# An Antibody Fv Against BolA

An isoleucine, set between a pair of lysines and a threonine, marks a helix near the N terminus of BolA, a cell division protein from Erwiniaceae. This stretch offers an antibody both hydrocarbon surface and positive charge.

Target sequence: MKDSEIKKLLITSLPLEKVYVSSDSSNYFKIIAVGKIFSKLNYVQKQQLIYKQLAKYISNNTIHAISIKTYTPEEWSSNKEIGNF

Starting Fv: VH: EVKLVESGGGLVQPGGSLRLSCATSGFTFSSYLMAWVRQPPGKALEWLAFIYSSNNDGTTDYSASVKGRFTISRDNSQSILYLQMNTLRAEDSATYYCARGADFEARMAYWGQGTLVTVSA VL: QVLMTQTPLSLPVSLGDQASISCRSSQSLLQSFPEDVLEWYLQKPGQSPKLLIYKASNRFSGVPDRFSGSGSGTDFTLKISRVEAEDLGVYYCFQISLTEDTFGGGTKLEIK

Computed backbone of the complex, before any changes:
Amino acid sequence: MKDSEIKKLLITSLPLEKVYVSSDSSNYFKIIAVGKIFSKLNYVQKQQLIYKQLAKYISNNTIHAISIKTYTPEEWSSNKEIGNF
Amino acid sequence: EVKLVESGGGLVQPGGSLRLSCATSGFTFSSYLMAWVRQPPGKALEWLAFIYSSNNDGTTDYSASVKGRFTISRDNSQSILYLQMNTLRAEDSATYYCARGADFEARMAYWGQGTLVTVSA
Amino acid sequence: QVLMTQTPLSLPVSLGDQASISCRSSQSLLQSFPEDVLEWYLQKPGQSPKLLIYKASNRFSGVPDRFSGSGSGTDFTLKISRVEAEDLGVYYCFQISLTEDTFGGGTKLEIK
Repeated sequence: MKDSEIKKLLITSLPLEKVYVSSDSSNYFKIIAVGKIFSKLNYVQKQQLIYKQLAKYISNNTIHAISIKTYTPEEWSSNKEIGNF
Repeated sequence: EVKLVESGGGLVQPGGSLRLSCATSGFTFSSYLMAWVRQPPGKALEWLAFIYSSNNDGTTDYSASVKGRFTISRDNSQSILYLQMNTLRAEDSATYYCARGADFEARMAYWGQGTLVTVSA
Repeated sequence: QVLMTQTPLSLPVSLGDQASISCRSSQSLLQSFPEDVLEWYLQKPGQSPKLLIYKASNRFSGVPDRFSGSGSGTDFTLKISRVEAEDLGVYYCFQISLTEDTFGGGTKLEIK
């Protein structure tokens, strides 16, 4: 599964201000999602919101593993991790 | 009232270029997904491109039939959507519509009246 | 590539009849998204298209309740419970997938 396909799936399904997806050759994907939607959610709720969109691909091994980081726009403005994607 | 008005259509020679505009009003333009769709005379609708809102990363998506030749873009300060069409062919002759999405409801909830493009030697 | 096949190509009706229009995809739309991202549009003669149904079964604002969408996966149906003169025109389905977004070929609803 391609990085661009995961990005399209997430921006189609959720109101996210930014989405960054990177991967390695083993279908391990790193996802950064930035959105106002996260401001009222706890850690588990944030993870589940993203996992729900990807669940089918995880269960059929199209996606081997994912790492999800979520930020509000305010949290993102102070974050230095953009260079890793 | 949501209003979309396409312009810039006309007669152009094969291999030529044309830029279509879609002037919008009645909504916060930057918040919505926008689309271009065409319809050759007497034929079915054909989706061409989406440009996502600023709240959805502003990503673009193209049909295979126009990828590499057409460019969708938006000017959020003027509330205008554009379609740059290069390397035009006779099969690109159609009425071109712009459309606005309704967030997570639909991709093309509101449509303009269309502008006619004719590619002819 | 996802192909959308609409049937029939032409559907002649009398006013007040129930009409049923089919749209079939070459692969399940649930392969791309957890919901069916399928929309129905009506283009009346000489007019721009208008949205009727989104996500297979949800009526867009202002659409009369005589329009209903159903189906999932590969097979989708638009029903009109009582056809009115304003319902005449060409109906299109539209699907969104991860690789390509496509219209069906259209179904013309006309008076017999």

All structures and effects below come from prediction, and real binding may differ. Numbering is sequential along each chain. Each mutant is built on and compared with the baseline, the best design so far. The first baseline is the starting Fv, which has no reliable docked position.

## Heavy D57E + light S32W

This pair leaves a weaker predicted binder. Neither the longer acid in CDR-H2 nor the indole in CDR-L1 yields a settled complex, so contacts cannot explain the decline.

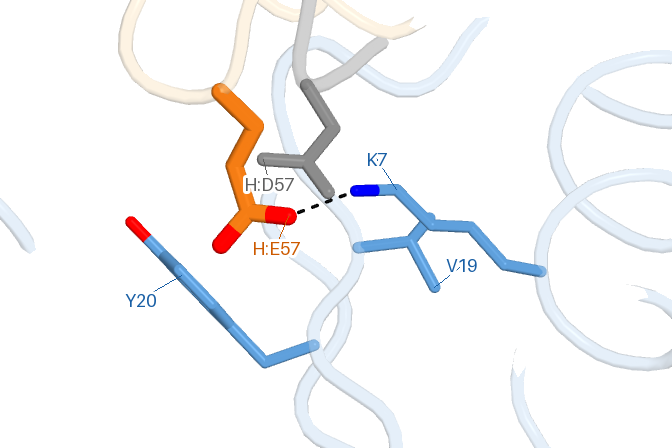
Heavy D57E near target Lys7, Val19 and Tyr20, with the old binder overlaid on the new pose: old side chain gray, new orange, target blue. Dashes in these pictures mark polar contacts in a single prediction; the text follows the consensus of the predictions, so the two can differ.

## Heavy D103N + F104Y

This mutant is predicted to bind far more strongly and becomes the baseline. A defined complex emerges in which heavy Asn103 rests against target Ile11, while heavy Tyr104 covers target Ser13, Leu14 and Pro15. Removing a charge beside the isoleucine may help, though either CDR-H3 substitution could be responsible.

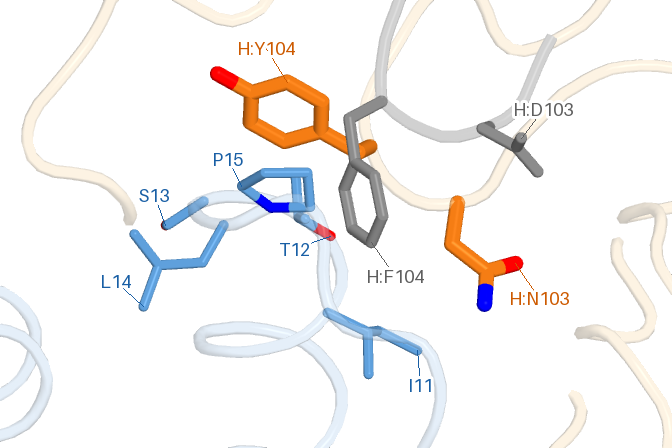
Heavy D103N + F104Y beside target Ile11 through Pro15, with the old binder overlaid on the new pose.

## Heavy Y52W + N55Q + light L98H

With these substitutions, the modelled hold loosens greatly. In the baseline, heavy Tyr52 meets target Ile11, heavy Asn55 meets target Lys18, and light Leu98 nestles among target Glu5, Lys8, Leu9 and Tyr57. The mutant has no dependable pose; a polar imidazole may suit the leucine's niche poorly.

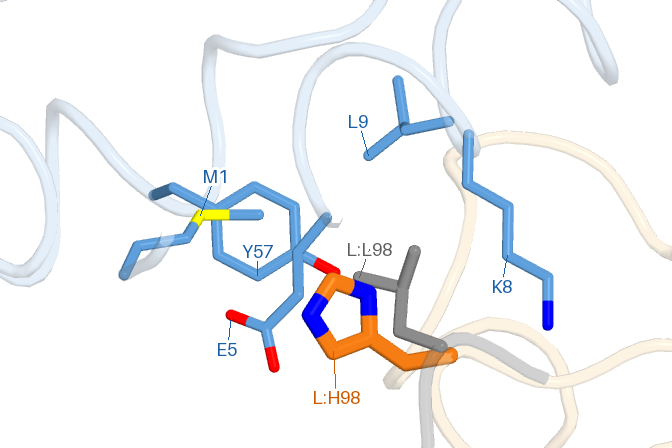
Light L98H with target Glu5, Lys8, Leu9 and Tyr57.

## Heavy R107H + light I96Q

The computed verdict is strongly unfavorable. Heavy Arg107 hydrogen-bonds to target Thr12, whereas light Ile96 only grazes target Lys8. Histidine may be too short to keep that bond, but the mutant's docking is too uncertain to tell.

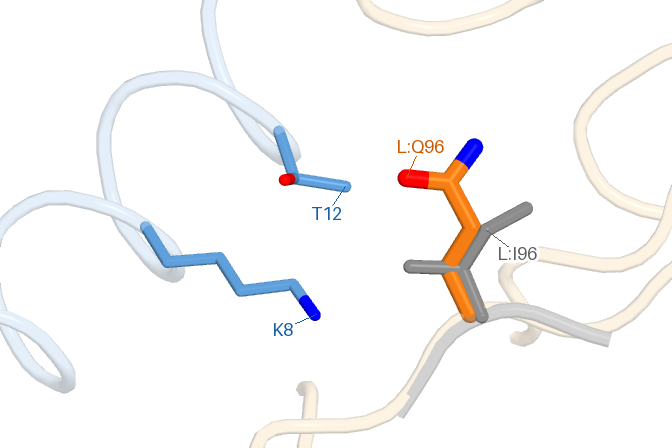
Light I96Q near target Lys8 and Thr12.

## Heavy N55G + Y104R

These substitutions leave a much weaker predicted binder, with no settled orientation. Glycine removes the side chain that lies against target Lys18. Arginine replaces the ring on target Ser13, Leu14 and Pro15, plausibly a poor place for a charge.

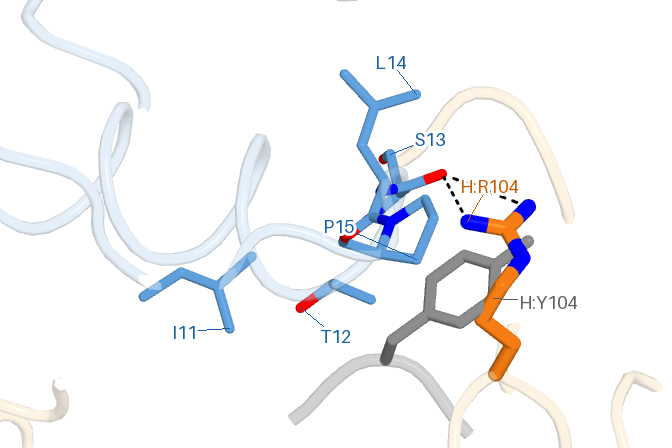
Heavy Y104R beside target Ile11 through Pro15.

## Heavy Y52V + light F33Y + P34N

The mutant is expected to bind far less strongly and cannot be placed reliably. Three packing residues change together: heavy Tyr52 on target Ile11, light Phe33 on target Lys8, Leu9 and Thr12, and light Pro34 on target Gln53. A buried hydroxyl or a looser CDR-L1 might contribute.

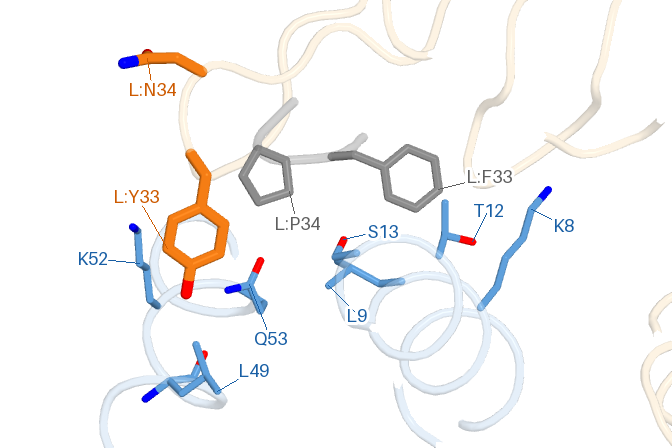
Light F33Y + P34N overlaid on the earlier pose, near target Lys8, Leu9, Thr12 and Gln53.

## Heavy Y104H + light P34E + S97G

Given this trio, the predicted grip loosens. Light Glu34 keeps the contact with target Gln53 and adds a salt bridge to target Lys56, while light Gly97 preserves a backbone hydrogen bond to target Lys8. However, heavy His104 no longer reaches target Ser13, and light Phe33 and Leu98 both leave Lys8. The lost packing may outweigh the gains.

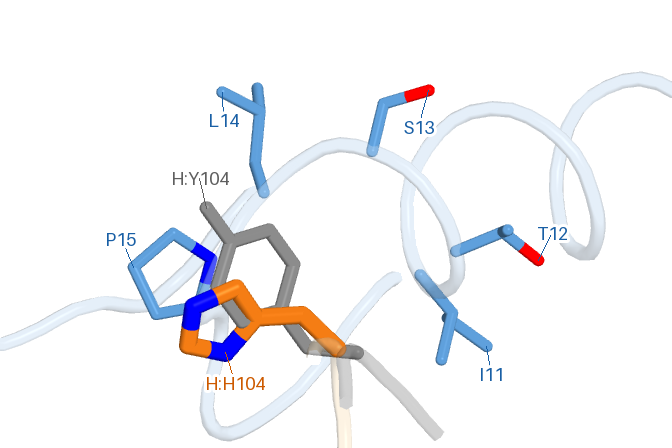
Heavy Y104H beside target Ile11 through Pro15.

## Heavy Y104F + light L30F + P34G

The modelled outcome is very unfavorable, with no trustworthy complex. Heavy 104 loses only a hydroxyl. Light Leu30, whose backbone bonds to target Lys56, gains bulk, and rigid light Pro34, against target Gln53, becomes flexible glycine. A disturbed CDR-L1 is one possible cause.

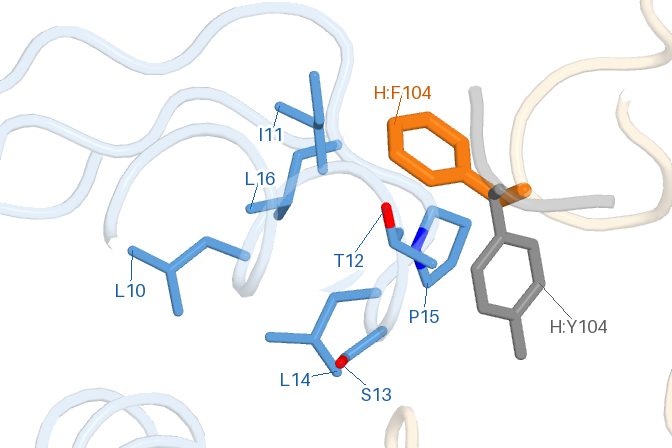
Heavy Y104F overlaid on the earlier pose, near target Leu10 through Leu16.

## Heavy T59D + A102Q + light I96V

This combination gives a stronger predicted binder and is carried forward. Heavy Thr59 hydrogen-bonds to target Lys7; aspartate instead lies against that lysine and forms a salt bridge. Heavy 102 still has no lasting contact, light 96 still skims target Lys8, and heavy Asn55 eases away from target Lys18. The charge pair is the likeliest benefit, though it is not tested alone.

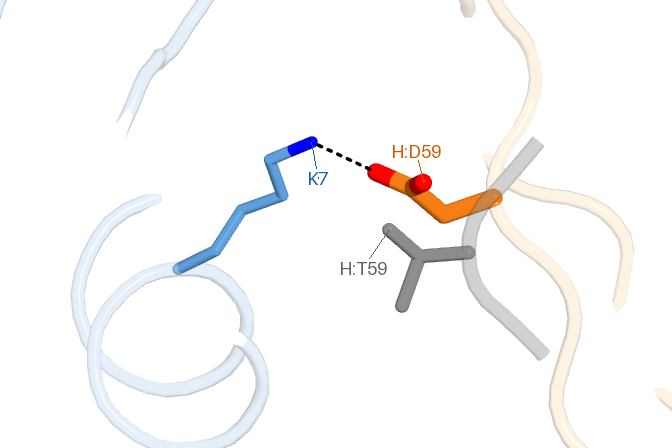
Heavy T59D with target Lys7.

## Heavy N56D + Y104A

This mutant is computed to bind less strongly. Heavy 56 has no stable contact either way. Heavy Ala104 still touches target Leu14 and Pro15 but loses the tyrosine's contact with target Ser13 and its main-chain bond to target Ile11. A methyl group probably covers too little surface.

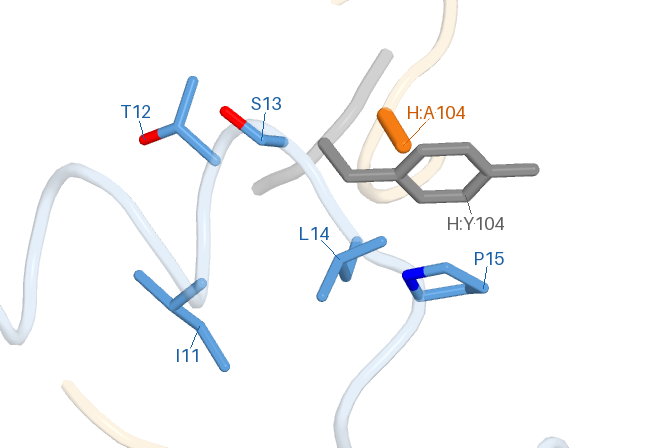
Heavy Y104A beside target Ile11 through Pro15.

## Heavy N56H + D59E + Y104G

With these three present, the expected hold slackens sharply. Heavy His56 gains contacts with target Lys7, Ile11, Lys18 and Val19. Heavy Glu59 loses the salt bridge to Lys7, although heavy Asp57 forms one. Heavy Gly104 bonds to the target backbone but gives up all packing on Ser13 through Pro15, and light Phe33 and Leu98 also shed contacts. New bonds apparently fail to compensate.

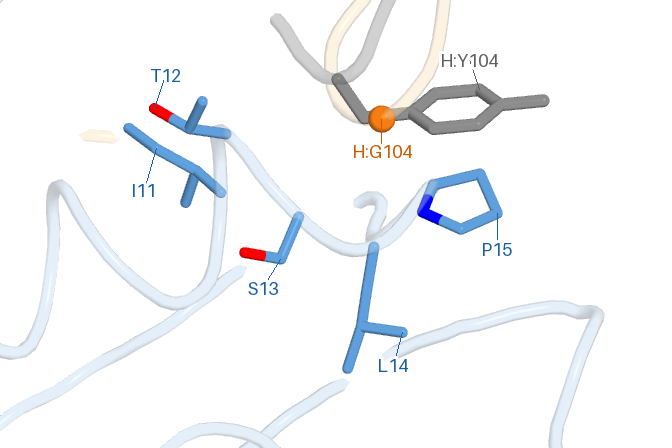
Heavy Y104G beside target Ile11 through Pro15.

## Heavy Y52K + N55S

The prediction is decidedly unfavorable, and the pose becomes uncertain. Heavy Asn55 only brushes target Lys18, but heavy Tyr52 leans on target Ile11. Lysine there would bring positive charge near target Lys7 and Lys8, which may repel it.

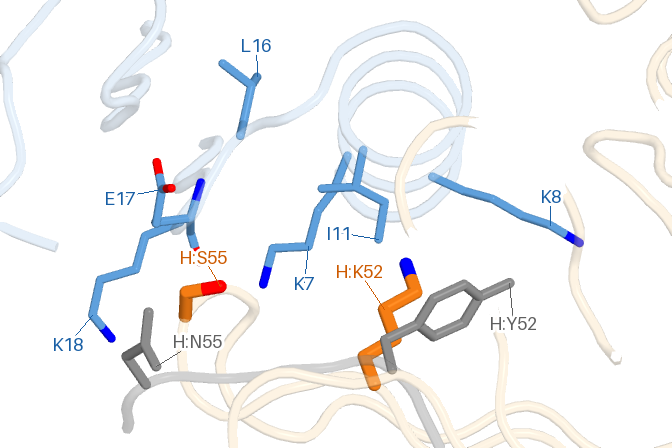
Heavy Y52K + N55S overlaid on the earlier pose, near target Lys7, Lys8, Ile11 and Lys18.

## Heavy Y104R + light L98I

The pair leaves a far weaker modelled binder that lacks a clear docking. Arginine again replaces the ring on target Ser13 through Pro15, while isoleucine moves the branch point of the side chain lying on target Glu5, Lys8 and Leu9. Either could spoil the fit.

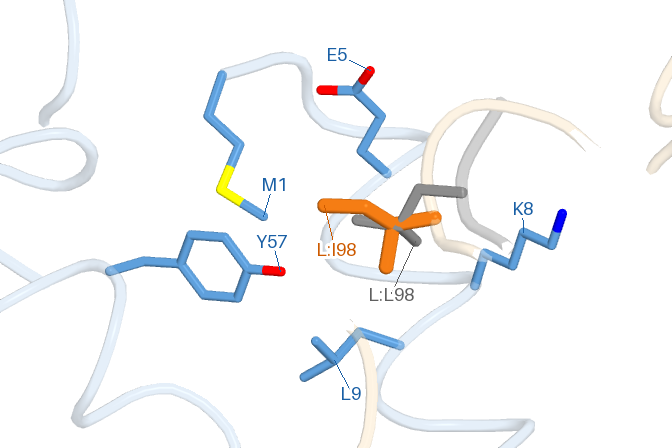
Light L98I with target Glu5, Lys8, Leu9 and Tyr57.

## Light S97I + L98I

This mutant is predicted to bind much less strongly, again without a reliable pose. In the baseline, the backbone of light Ser97 bonds to target Lys8, beside the packing of light Leu98. Adjacent beta-branched residues may distort this part of CDR-L3.

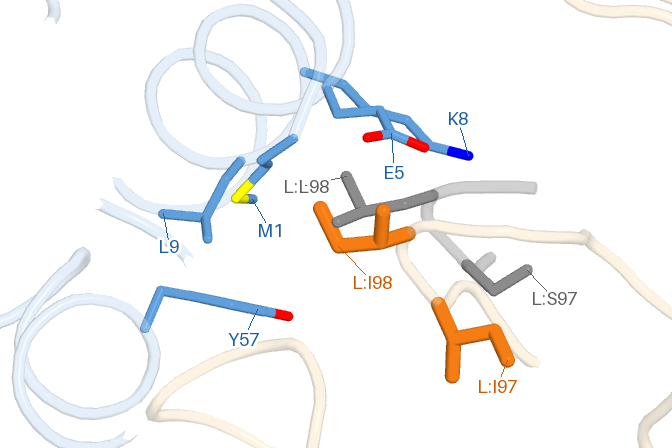
Light S97I + L98I near target Glu5, Lys8, Leu9 and Tyr57.

## Heavy N103G + light D101N

With this pair, the computed hold weakens. Heavy Gly103 loses the packing on target Ile11, and neutral light Asn101 trades a salt bridge to target Lys8 for a glancing touch. Heavy Arg107 also releases target Thr12. These losses seem to exceed new CDR-H2 bonds to target Lys7 and Val19.

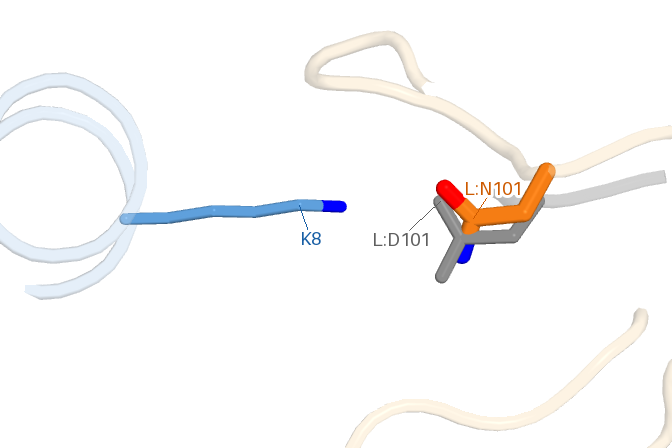
Light D101N with target Lys8.

## Heavy N56Q + D59W

The expected effect is highly unfavorable. Heavy Gln56 gains a bond to the backbone of target Leu16, and heavy Trp59 spreads over target Lys7, Lys8 and Ile11. Yet the salt bridge from heavy 59 disappears and heavy Asn103 leaves Ile11, suggesting that bulk cannot replace the charge pair.

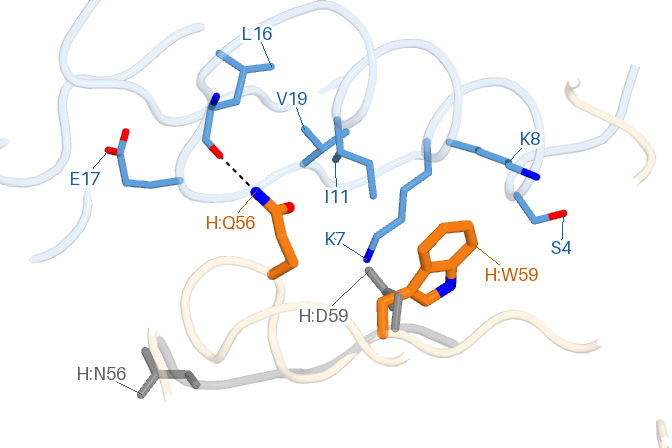
Heavy N56Q + D59W near target Lys7, Lys8, Ile11 and Leu16, with the old binder overlaid on the new pose.

## Heavy S53G + A109I

These substitutions yield a stronger predicted binder, the new baseline. Neither position steadily touches the target, before or after. Instead, heavy Asn55 gains packing on target Glu17 and a main-chain bond to target Val19, and heavy Asp57 pairs with target Lys7. Glycine may let CDR-H2 settle against the target's strand.

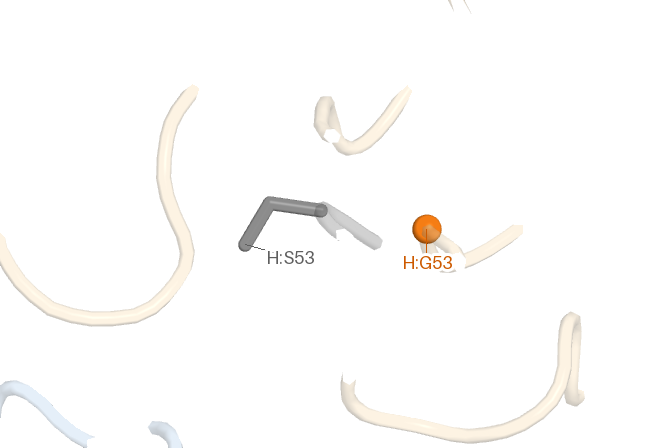
Heavy S53G, with no target residue close enough to draw.

## Heavy Y52N + Y104F + R107Y

This mutant is predicted to bind more strongly and is retained. Heavy Tyr107 keeps arginine's hydrogen bond to target Thr12 and adds packing there. Heavy Phe104 covers target Ser13 through Pro15 and makes a main-chain bond to target Ile11, so the hydroxyl appears dispensable. Heavy 52 gives up packing on target Lys8 and just brushes Ile11, while heavy Asp57 releases target Lys7. No single substitution can take the credit.

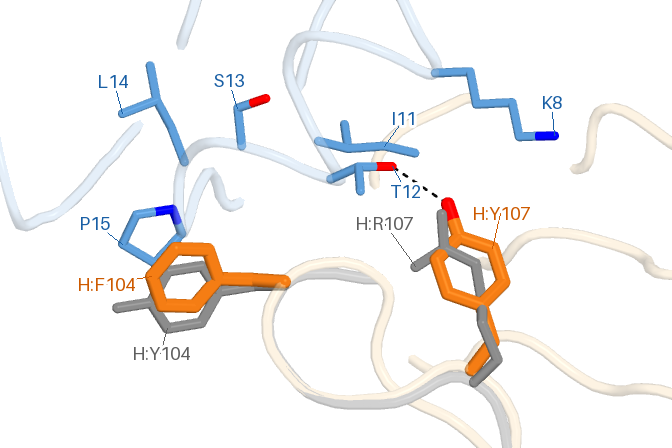
Heavy Y104F + R107Y near target Lys8 and Ile11 through Pro15.

## What BolA asks of a binder

The best design is this last mutant, with a well-defined modelled interface and far stronger predicted binding than the start. It carries heavy Y52N + S53G + T59D + A102Q + D103N + R107Y + A109I and light I96V; heavy 104 is back to phenylalanine.

Final Fv: VH: EVKLVESGGGLVQPGGSLRLSCATSGFTFSSYLMAWVRQPPGKALEWLAFINGSNNDGDTDYSASVKGRFTISRDNSQSILYLQMNTLRAEDSATYYCARGQNFEAYMIYWGQGTLVTVSA VL: QVLMTQTPLSLPVSLGDQASISCRSSQSLLQSFPEDVLEWYLQKPGQSPKLLIYKASNRFSGVPDRFSGSGSGTDFTLKISRVEAEDLGVYYCFQVSLTEDTFGGGTKLEIK

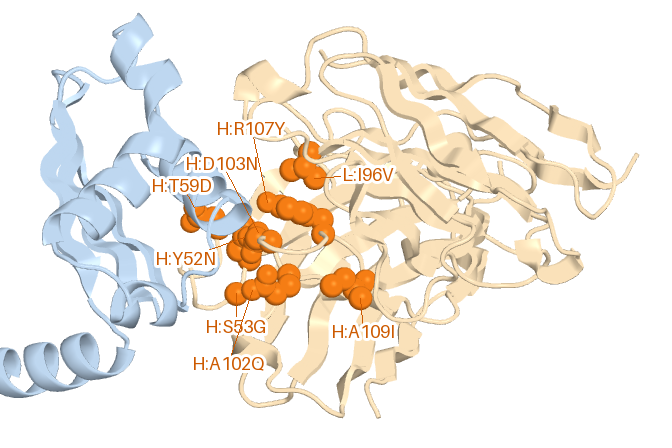
The final complex, target pale blue and binder pale orange, with side chains that differ from the start as orange spheres.

The predictions favor acids facing the target's lysines: heavy Asp59 at Lys7, heavy Asp61 and light Asp101 at Lys8, and heavy Asp57 at Lys18. They favor neutral packing around target Ile11, supplied by heavy Asn55, Asn56 and Asn103. Target Ser13 through Pro15 suits phenylalanine or tyrosine at heavy 104, and target Thr12 suits heavy Tyr107, which both bonds and packs. Light Phe33 and Leu98 supply hydrophobic cover around target Lys8, while the CDR-L1 backbone binds target Lys56 and Tyr57.

Although substitutions are only tested in groups, the predictions argue against small or charged residues at heavy 104, replacing heavy Asp59 or light Asp101, and reshaping light Pro34 or Leu98. Added contacts are unlikely to pay when they cost this core of packing and charge pairs.